Researcher: The target is an Nmd3 N-terminal domain-containing protein from the DPANN group: MKKERHFGYYEAILQLREVNQDVLEFSLDEIEKRNVSIAKAVKLKTGVDYYLSDQQFTKALGKKLQKKFGGQLVVTAKLFGVRKGKEVYRVTVLFRVIHVKRGDTISYQGEEWLVKAITKHISAFNEHTKKKIHIQFKDARKIKVIS

The starting binder is an antibody Fv: VH: QVQLVQSGAEVKKPGASVKVSCKASGYTFEFSYMSWVRQAPGQGLEWMGVIGHSGKTHYAQKLQGRVTMTTDTSTSTAYMELRSLRSDDTAVYYCARVFDAAMDVWGQGTTVTVSS VL: DIQMTQSPSSLSASVGDRVTITCRASEDIDLYLSWYQQKPGKAPKLLIYAINQLQTGVPSRFSGSGSGTDFTLTISSLQPEDFATYYCQQSRNGFTFGQGTKLEIK

In silico complex, binder last:
């Protein structure tokens, strides 16, 4: 913690959802390596929130997580207050692991699909019907991985 | 549910020491700051000091040299020891979790009475 | 040390009244101002942090305002459970509480 910061300081929240041990360890290793402070951690049934002292670091970590593990990344900002006429924002970085990867065969809505790409959604192809589908990350829990 | 539970009341003589415990539950103690605040009978709140997750402390100047704050992360417990007690140390002693520069959760308080 | 001065020291009011309590810091404390409520025999309870941020579970009749060195806690319509002592606190450098404002039923 820097001398001019107050106790329990944070300027960003890293929200990790549907993550495994590898994601957690990577996140904590990055935080420690960059000497970023954790002001609070909130453990949830489906994940954890880390309140972090560095906004730019947190945004960058979210991008690294998405690149390394795949999944949904959402960055939002919320007005926290006004300081000397300037607006002060705090950032929330949500990273949700999607447990489906390119090349998987999945069951979704009663059909079997081959996953072709994972970008801002899950793109899949039904080899029998020749149809394509885009599955939103919010619906990923409705997917069963067959292979 | 976040909860801070403090040790029981103490009666001490002048010159003695007191050590108050504060057991935390319902949150990740490892990443938190704990502050201690006291309140003499009929008086306002007086901040005593704060201890961070690394064990780093910052004490109120008035108490520097007489107070020691420690933590035991294995039991999620914070401790405050006040030495060389005087009658004007009679107070209720509170632990409080610090988050974002505010004391957002408080223990129930521990009454310490110093009398000859 | 940063000194915090509350005004008034005590106040009598009736249920339904609008109440204002002020707090002055001896120097600029940026956003680092909190308000606490304390009832007799109980621990303080955080109401407001960072000047105007309402703590979870605190009724919306409580609000905070101010900047720099001058801050105000407002209760828009007093309820019976609001009769208590109120403290402001700076957290820019260490922590310092105001001397308290006792709010009594008229």
């Amino acid at each position: 913690m820097k001398k001019e910061r107050h106790f329990g300081y944070y300027e960003a929240i890293l929200q990790l959802r549907e993550v495994n041990q590898d994601v957690l360890e990577f996140s904590l290793d990055e935080i420690e390596k960059r000497n970023v402070s954790i002001a609070k951690a909130v453990k949830l049934k489906t994940g954890v929130d880390y309140y972090l002292s560095d906004q730019q670091f947190t945004k960058a970590l979210g991008k690294k997580l998405q690149k390394k593990f795949g999944g949904q990344l959402v960055v939002t900002a919320k007005l926290f207050g006004v300081r000397k006429g300037k607006e002060v924002y705090r950032v929330t970085v949500l990273f949700r692991v999607i447990h489906v990867k390119r090349g998987d065969t999945i069951s979704y809505q009663g059909e079997e699909w081959l996953v072709k790409a994972i970008t801002k959604h899950i793109s899949a192809f039904n080899e029998h019907t020749k149809k394509k589908i885009h599955i939103q990350f919010k619906d990923a829990r409705k997917i069963k991985v067959i292979s | 549910q976040v909860q801070l539970v403090q040790s029981g009341a103490e009666v001490k003589k002048p010159g003695a020491s007191v050590k108050v415990s504060c057991k935390a539950s319902g949150y990740t103690f490892e990443f938190s700051y704990m502050s201690w605040v006291r309140q003499a009978p009929g008086q306002g709140l007086e901040w005593m000091g704060v201890i961070g997750h690394s064990g780093k402390t910052h004490y109120a100047q008035k108490l520097q040299g007489r107070v020691t704050m420690t933590t035991d992360t294995s039991t999620s417990t914070a401790y405050m020891e006040l030495r060389s007690l005087r009658s004007d140390d009679t107070a209720v002693y509170y632990c409080a979790r610090v988050f974002d520069a505010a004391m957002d959760v408080w223990g129930q308080g521990t009454t310490v009475t110093v009398s000859s | 040390d940063i000194q915090m001065t509350q005004s008034p020291s005590s106040l009598s009011a009736s249920v339904g009244d609008r109440v204002t309590i002020t707090c002055r810091a001896s120097e600029d404390i940026d956003l680092y101002l909190s308000w606490y409520q304390q009832k007799p025999g109980k621990a303080p309870k955080l109401l407001i942090y960072a000047i105007n941020q309402l703590q979870t579970g605190v009724p919306s009749r409580f609000s905070g305002s101010g900047s720099g060195t001058d801050f105000t806690l407002t209760i828009s319509s007093l309820q019976p459970e609001d009769f208590a002592t109120y403290y402001c606190q700076q957290s820019r450098n260490g922590f310092t509480f105001g001397q308290g404002t006792k709010l009594e039923i008229k």

Where do they meet?

Modeller: Every structure and binding effect here is computed by prediction, not measured. Numbering is sequential along each chain; binder residues carry VH or VL, and the others are the target's. VH surrounds target Phe7 in the loop running from His6 to Tyr10, and reaches the strand around Ala39 to Ala41. VL meets target His6, Phe80 and Arg83. Each mutant is compared with the reference, the best design so far.

Researcher: Sort VH V50F, in CDR-H2, into one of three bins: stronger binder, weaker binder, or no change.

Modeller: No change is predicted. Valine and phenylalanine both rest against target Phe7. VH His58 loses its contact with that ring, while VH Thr28 gains a hydrogen bond to the Ala41 backbone. The extra bulk brings no clear benefit, so valine stays.

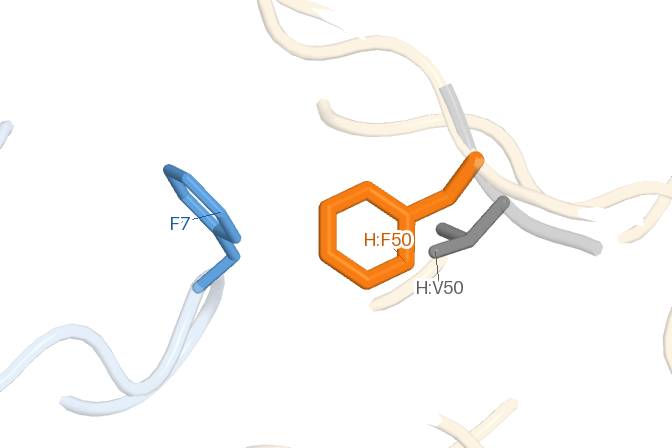
VH V50F beside target Phe7, with the old side chain gray, the new one orange and target residues blue. Throughout, dashed lines are the polar contacts of just the one model drawn; a bond that most other predictions lack is treated as absent in the text.

Researcher: Is VH F31T + VL L31P an upgrade?

Modeller: No, a predicted downgrade. In CDR-H1, VH Phe31 covers target Ile38 and Ala41; in CDR-L1, VL Leu31 lies against Phe80 and Arg83. The mutant cannot be placed reliably. Threonine offers less hydrophobic surface and proline constrains the backbone, so either swap could be responsible.

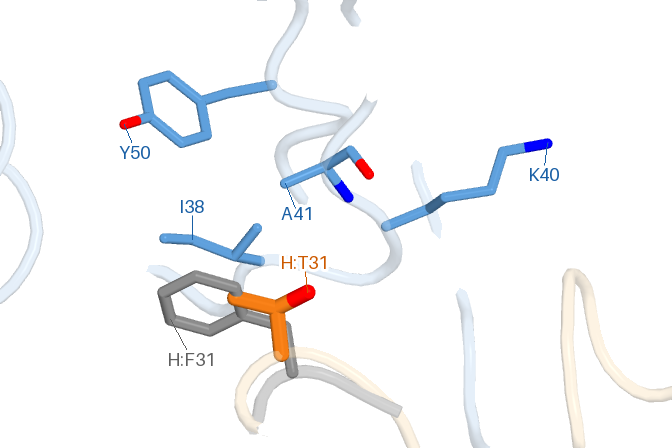
VH F31T with target Ile38, Lys40, Ala41 and Tyr50.

Researcher: True or false: VH R97L + VH F99M, both in CDR-H3, weakens binding.

Modeller: True, it is predicted to weaken. VH Arg97 sits near the similarly charged target Lys40, and VH Phe99 nestles among Tyr10, Ala39, Lys40 and Tyr51. The new arrangement is uncertain. Losing the ring may outweigh any relief from repulsion, but the pair doesn't separate those effects.

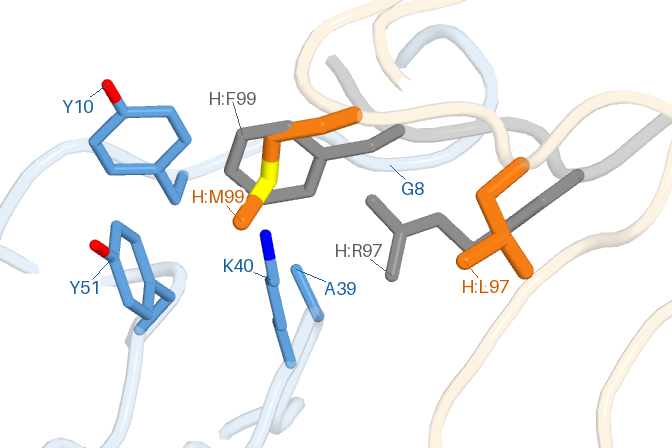
VH R97L + VH F99M with target Tyr10, Ala39, Lys40 and Tyr51.

Researcher: Which bin takes VL F95D, in CDR-L3: stronger, weaker or no change?

Modeller: No change in expected binding. Phenylalanine touches target Phe7, whereas aspartate finds no lasting partner. VL Tyr32 gains contact with Tyr9 and loses its hydrogen bond to His6. The VL Phe95 ring seems dispensable, perhaps because VH also encloses Phe7. The reference stands.

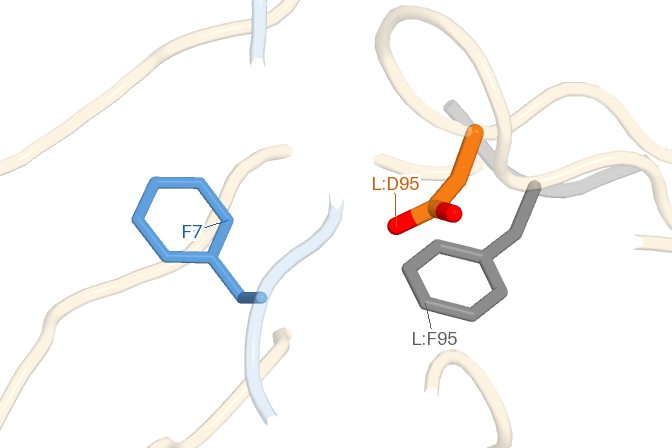
VL F95D beside target Phe7.

Researcher: Is VH F99I an upgrade?

Modeller: No, it is modelled as a downgrade. The ring lies against target Tyr10, Ala39, Lys40 and Tyr51, and with isoleucine there is no dependable placement. Isoleucine is still hydrophobic, which suggests that this tyrosine-lined patch needs a broad, flat side chain.

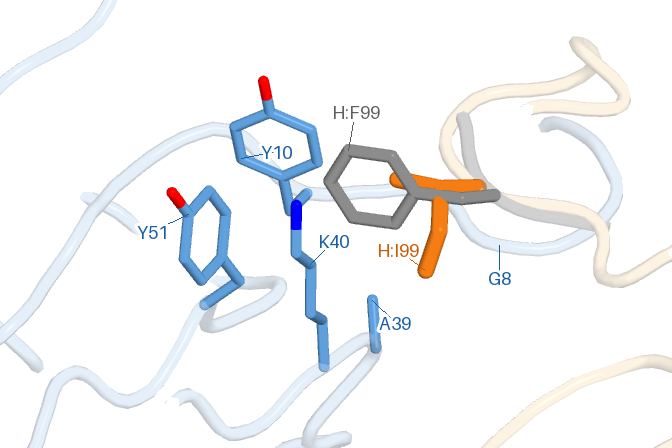
VH F99I with target Tyr10, Ala39, Lys40 and Tyr51.

Researcher: True or false: VH D100Y, in CDR-H3, makes a weaker binder.

Modeller: True, far weaker in the prediction. The aspartate forms a salt bridge with target Arg90, hydrogen-bonds to His6, touches Tyr10 and pairs backbone to backbone with Gly8. The mutant's contacts can't be read with confidence. Replacing a compact negative charge with a large neutral ring plausibly unsettles a central anchor.

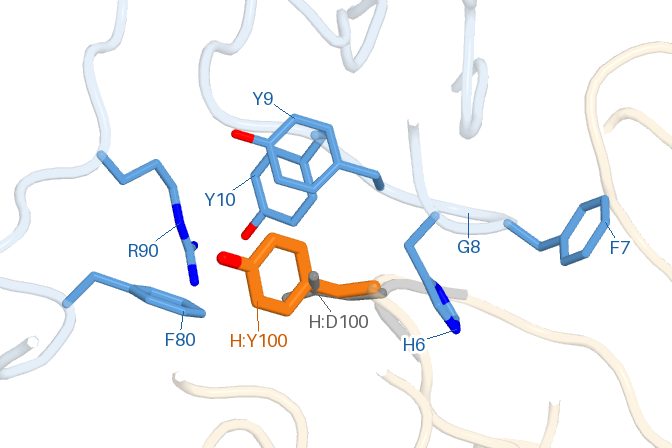
VH D100Y with target His6, Gly8, Tyr10 and Arg90.

Researcher: Sort VH F99Y: stronger, weaker or no change?

Modeller: No change is computed. Tyrosine keeps the contacts with target Tyr10, Lys40 and Tyr51, though not Ala39. Elsewhere, VH Thr28 bonds to the Ala41 backbone, VL Asp28 forms a salt bridge with Lys84 and VL Tyr32 meets Tyr9, while VH Ala101 leaves His6. The swap isn't kept, but its contrast with isoleucine supports a preference for an aromatic ring.

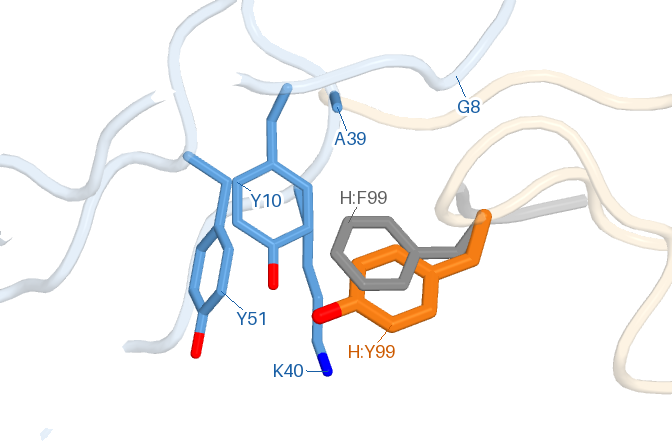
VH F99Y with target Tyr10, Ala39, Lys40 and Tyr51.

Researcher: Is VL Y49F + VL S91R an upgrade?

Modeller: No, more of a predicted sidegrade. The framework residue VL Tyr49 touches target Phe80, and VL Ser91 in CDR-L3 only grazes His6. Neither replacement holds a consistent contact. VH Ala101 also loses His6 and its backbone bond with Phe7, and VL Leu31 loses Arg83. The contacts don't explain why this costs so little. Neither swap is retained.

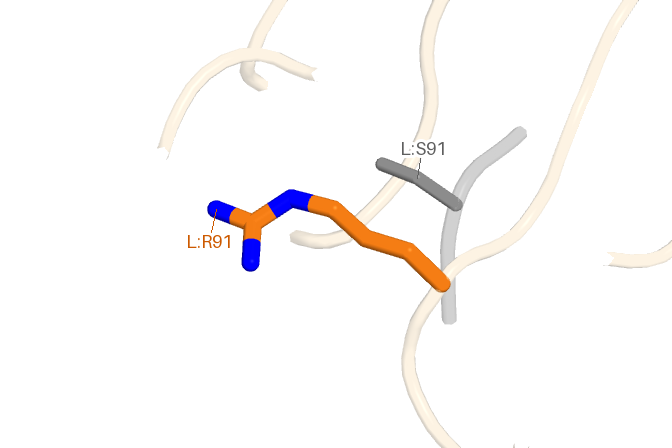
VL S91R, with no target residue near enough to draw.

Researcher: True or false: VL R92H, in CDR-L3, weakens binding.

Modeller: False, predicted binding becomes much stronger. Arginine has no stable partner on the target. Histidine lies against target Arg5, hydrogen-bonds to Arg5 and His6, and adds a backbone hydrogen bond to His6. A compact, mostly neutral ring probably suits this basic stretch better than a long positive side chain. Although VH Ala101 slips off His6 and VL Leu31 off Phe80, this becomes the reference.

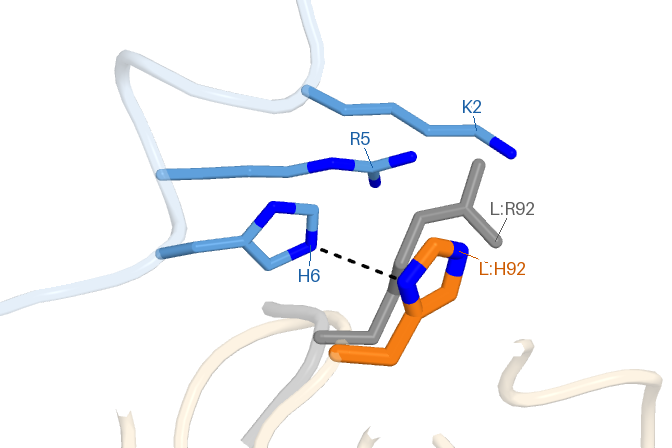
VL R92H with target Lys2, Arg5 and His6.

Researcher: Where does VH Y33E + VH F99Y fall: stronger, weaker or no change?

Modeller: Much weaker, by prediction. VH Tyr33 in CDR-H1 covers target Phe7 and Gly8, and VH Phe99 occupies the patch by Tyr10 and Tyr51. No trustworthy arrangement emerges for the mutant. Since VH F99Y alone is tolerated in the starting design, suspicion falls on putting a charged glutamate beside Phe7, though that swap isn't isolated.

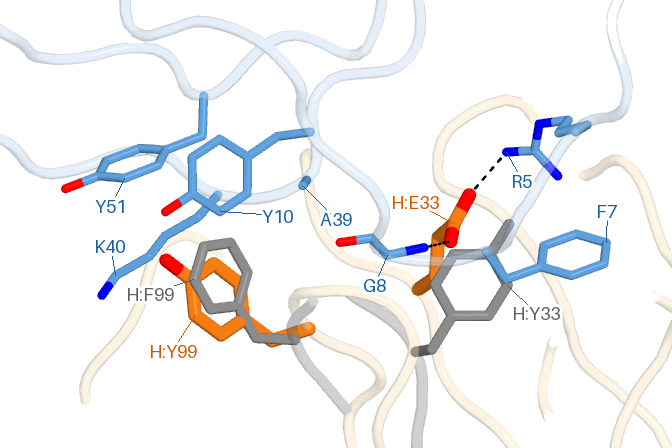
VH Y33E + VH F99Y with target Phe7, Gly8, Tyr10 and Tyr51.

Researcher: Is VH T28I + VL Q53F an upgrade?

Modeller: Yes, a predicted upgrade. In CDR-H1, threonine only brushes target Ala41 and Lys43, while isoleucine settles against both and Val42. In CDR-L2, phenylalanine keeps glutamine's contact with Phe80 but gives up the hydrogen bond to its backbone. VH Phe31 also gains Tyr50 and VH His53 bonds to the Ile38 backbone, while VL Tyr49 leaves Phe80. Added hydrophobic contact may explain the gain, but neither swap can take the credit alone. Both enter the reference.

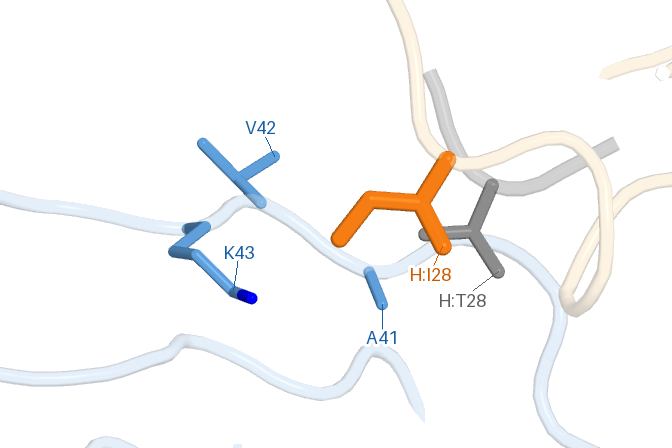
VH T28I with target Ala41, Val42 and Lys43.

Researcher: True or false: VL Y32F, in CDR-L1, makes a weaker binder.

Modeller: False, it is expected to bind more strongly. Tyrosine touches and hydrogen-bonds to target His6. Phenylalanine loses that bond but fits against His6, Tyr9 and Arg83, so the ring may seat better without its hydroxyl. VH Phe31 now reaches Leu28 and VH Tyr33 bonds to Ser37, while VH His53 loses its bond to Ile38. The swap is carried forward.

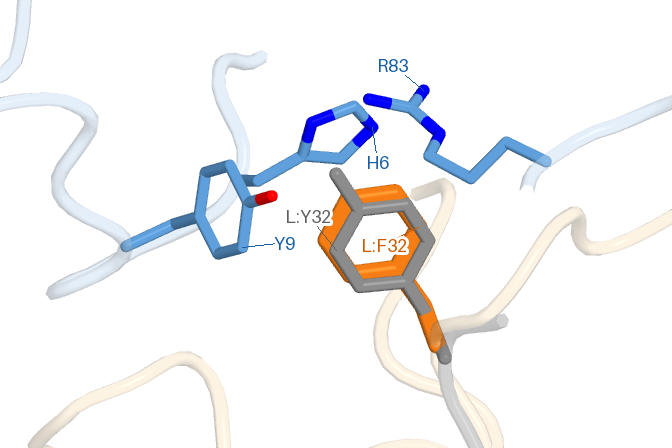
VL Y32F with target His6, Tyr9 and Arg83.

Researcher: Sort VL F95L: stronger, weaker or no change?

Modeller: No change in modelled binding. Leucine rests on target Phe7 as phenylalanine does, again suggesting that this position needs no ring. The reference keeps phenylalanine.

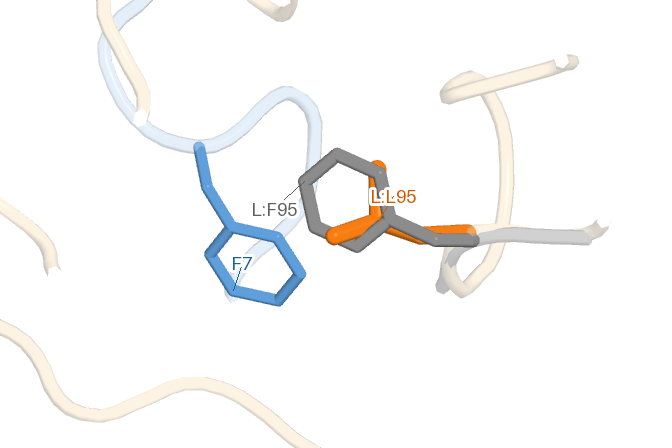
VL F95L beside target Phe7.

Researcher: Is VH V50W an upgrade?

Modeller: No, a computed downgrade. Tryptophan contacts target Phe7, as valine does, but VH Phe31 loses Leu28 and Tyr50. Phenylalanine is tolerated here in the starting design, so perhaps the still larger tryptophan nudges VH out of its present fit.

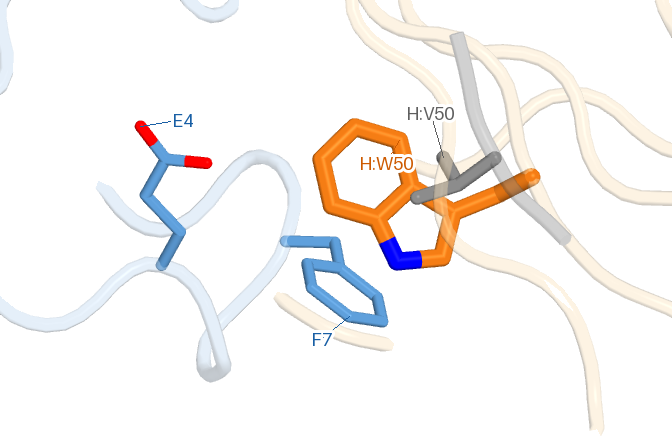
VH V50W with target Glu4 and Phe7.

Researcher: True or false: VH V50I + VL F95E weakens binding.

Modeller: False; predicted binding barely shifts. Isoleucine preserves valine's contact with target Phe7, while glutamate only skims the ring that VL Phe95 leans on. VH Tyr33 loses Ala39 and VL Leu31 loses Phe80. This looks like a conservative swap paired with one at a permissive position, and neither is kept.

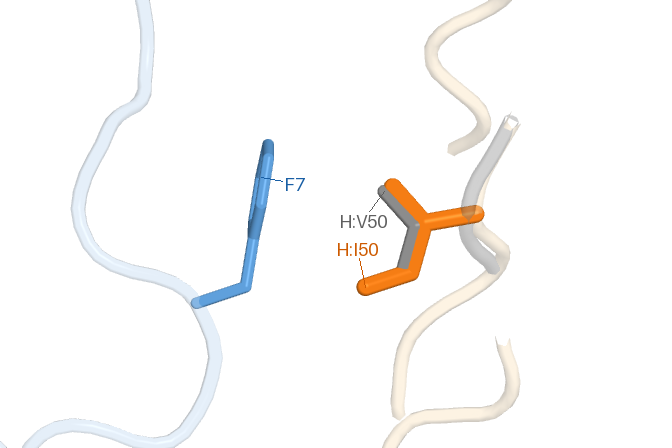
VH V50I beside target Phe7.

Researcher: Which bin for VL F32Y + VL S91G: stronger, weaker or no change?

Modeller: Far weaker, the prediction says. The restored tyrosine still touches target His6, but trades close packing against Tyr9 and Arg83 for a hydrogen bond to Arg83. Glycine, like serine, hardly reaches His6. VH Ile28 loses Val42, VH Phe31 loses Leu28 and Tyr50, and VH Arg97 comes near the positive Lys40. New contacts from VH Trp47 to Phe7 and VH Asp100 to His6 don't compensate. Undoing a helpful swap probably contributes, and glycine may also loosen CDR-L3.

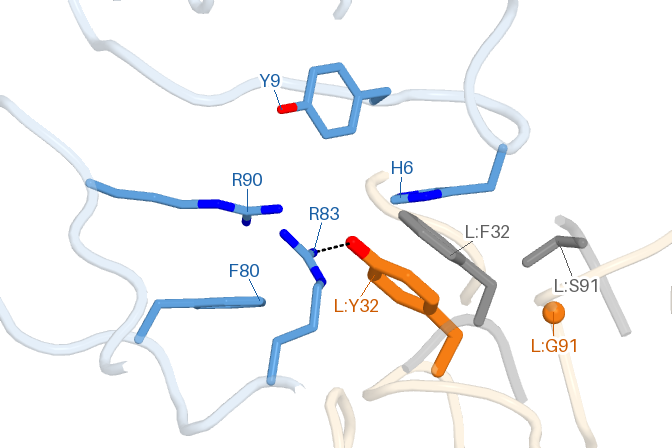
VL F32Y + VL S91G with target His6, Tyr9 and Arg83.

Researcher: Is VH D100Y an upgrade on the current reference?

Modeller: No, again a large predicted downgrade. Tyrosine keeps the backbone bond with target Gly8 and the contact with Tyr10, and adds Tyr9 and Phe80. However, the salt bridge to Arg90 disappears, and VL Leu31 loses Phe80. Extra aromatic contact apparently cannot replace that charge pair.

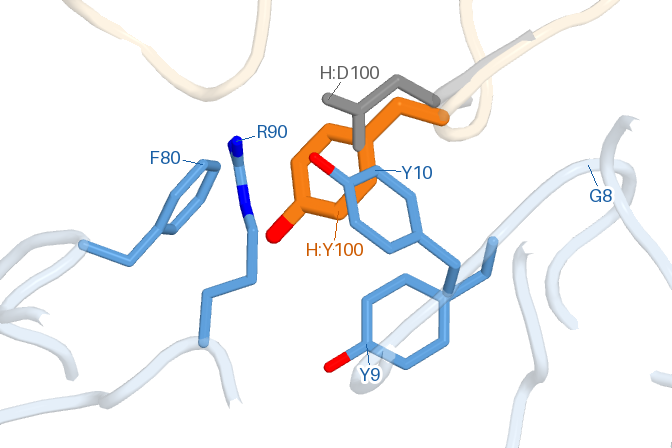
VH D100Y with target Gly8, Tyr9, Tyr10, Phe80 and Arg90.

Researcher: Which design comes out best overall?

Modeller: The one carrying VH T28I + VL Y32F + VL Q53F + VL R92H. It is predicted to bind far better than the start, with a confidently modelled interface: VH: QVQLVQSGAEVKKPGASVKVSCKASGYIFEFSYMSWVRQAPGQGLEWMGVIGHSGKTHYAQKLQGRVTMTTDTSTSTAYMELRSLRSDDTAVYYCARVFDAAMDVWGQGTTVTVSS VL: DIQMTQSPSSLSASVGDRVTITCRASEDIDLFLSWYQQKPGKAPKLLIYAINFLQTGVPSRFSGSGSGTDFTLTISSLQPEDFATYYCQQSHNGFTFGQGTKLEIK

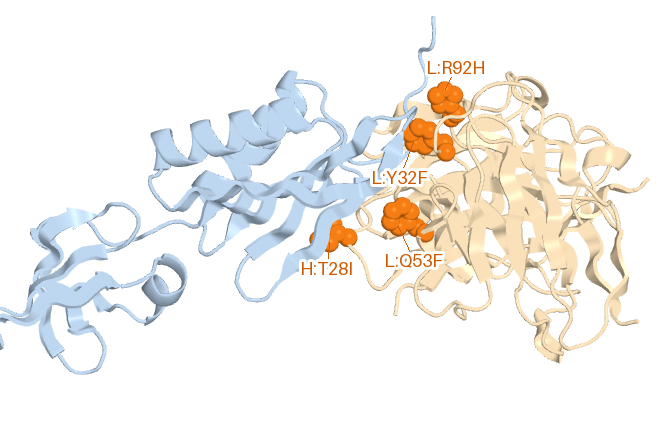
The final complex, with the target pale blue, the binder pale orange and side chains that differ from the start as orange spheres.

Researcher: What does this target want from a binder?

Modeller: At the centre, the predictions favor the small, negative VH Asp100 facing target Arg90, and phenylalanine or tyrosine at VH 99 against Tyr10 and Tyr51. Around target Phe7, they favor a hydrophobic side chain smaller than tryptophan at VH 50 and probably the ring of VH Tyr33, while VL 95 accepts varied chemistry. Near target His6, they favor a hydrogen-bonding histidine at VL 92 and phenylalanine over tyrosine at VL 32. At the edges, hydrophobic VH Ile28 along Ala41 to Lys43 and VL Phe53 on Phe80 are favored as a pair.

They argue against tyrosine at VH 100, isoleucine at VH 99 and tryptophan at VH 50. On evidence from paired swaps only, they also caution against glutamate at VH 33, glycine at VL 91, and giving up the hydrophobic side chains of VH Phe31 and VL Leu31.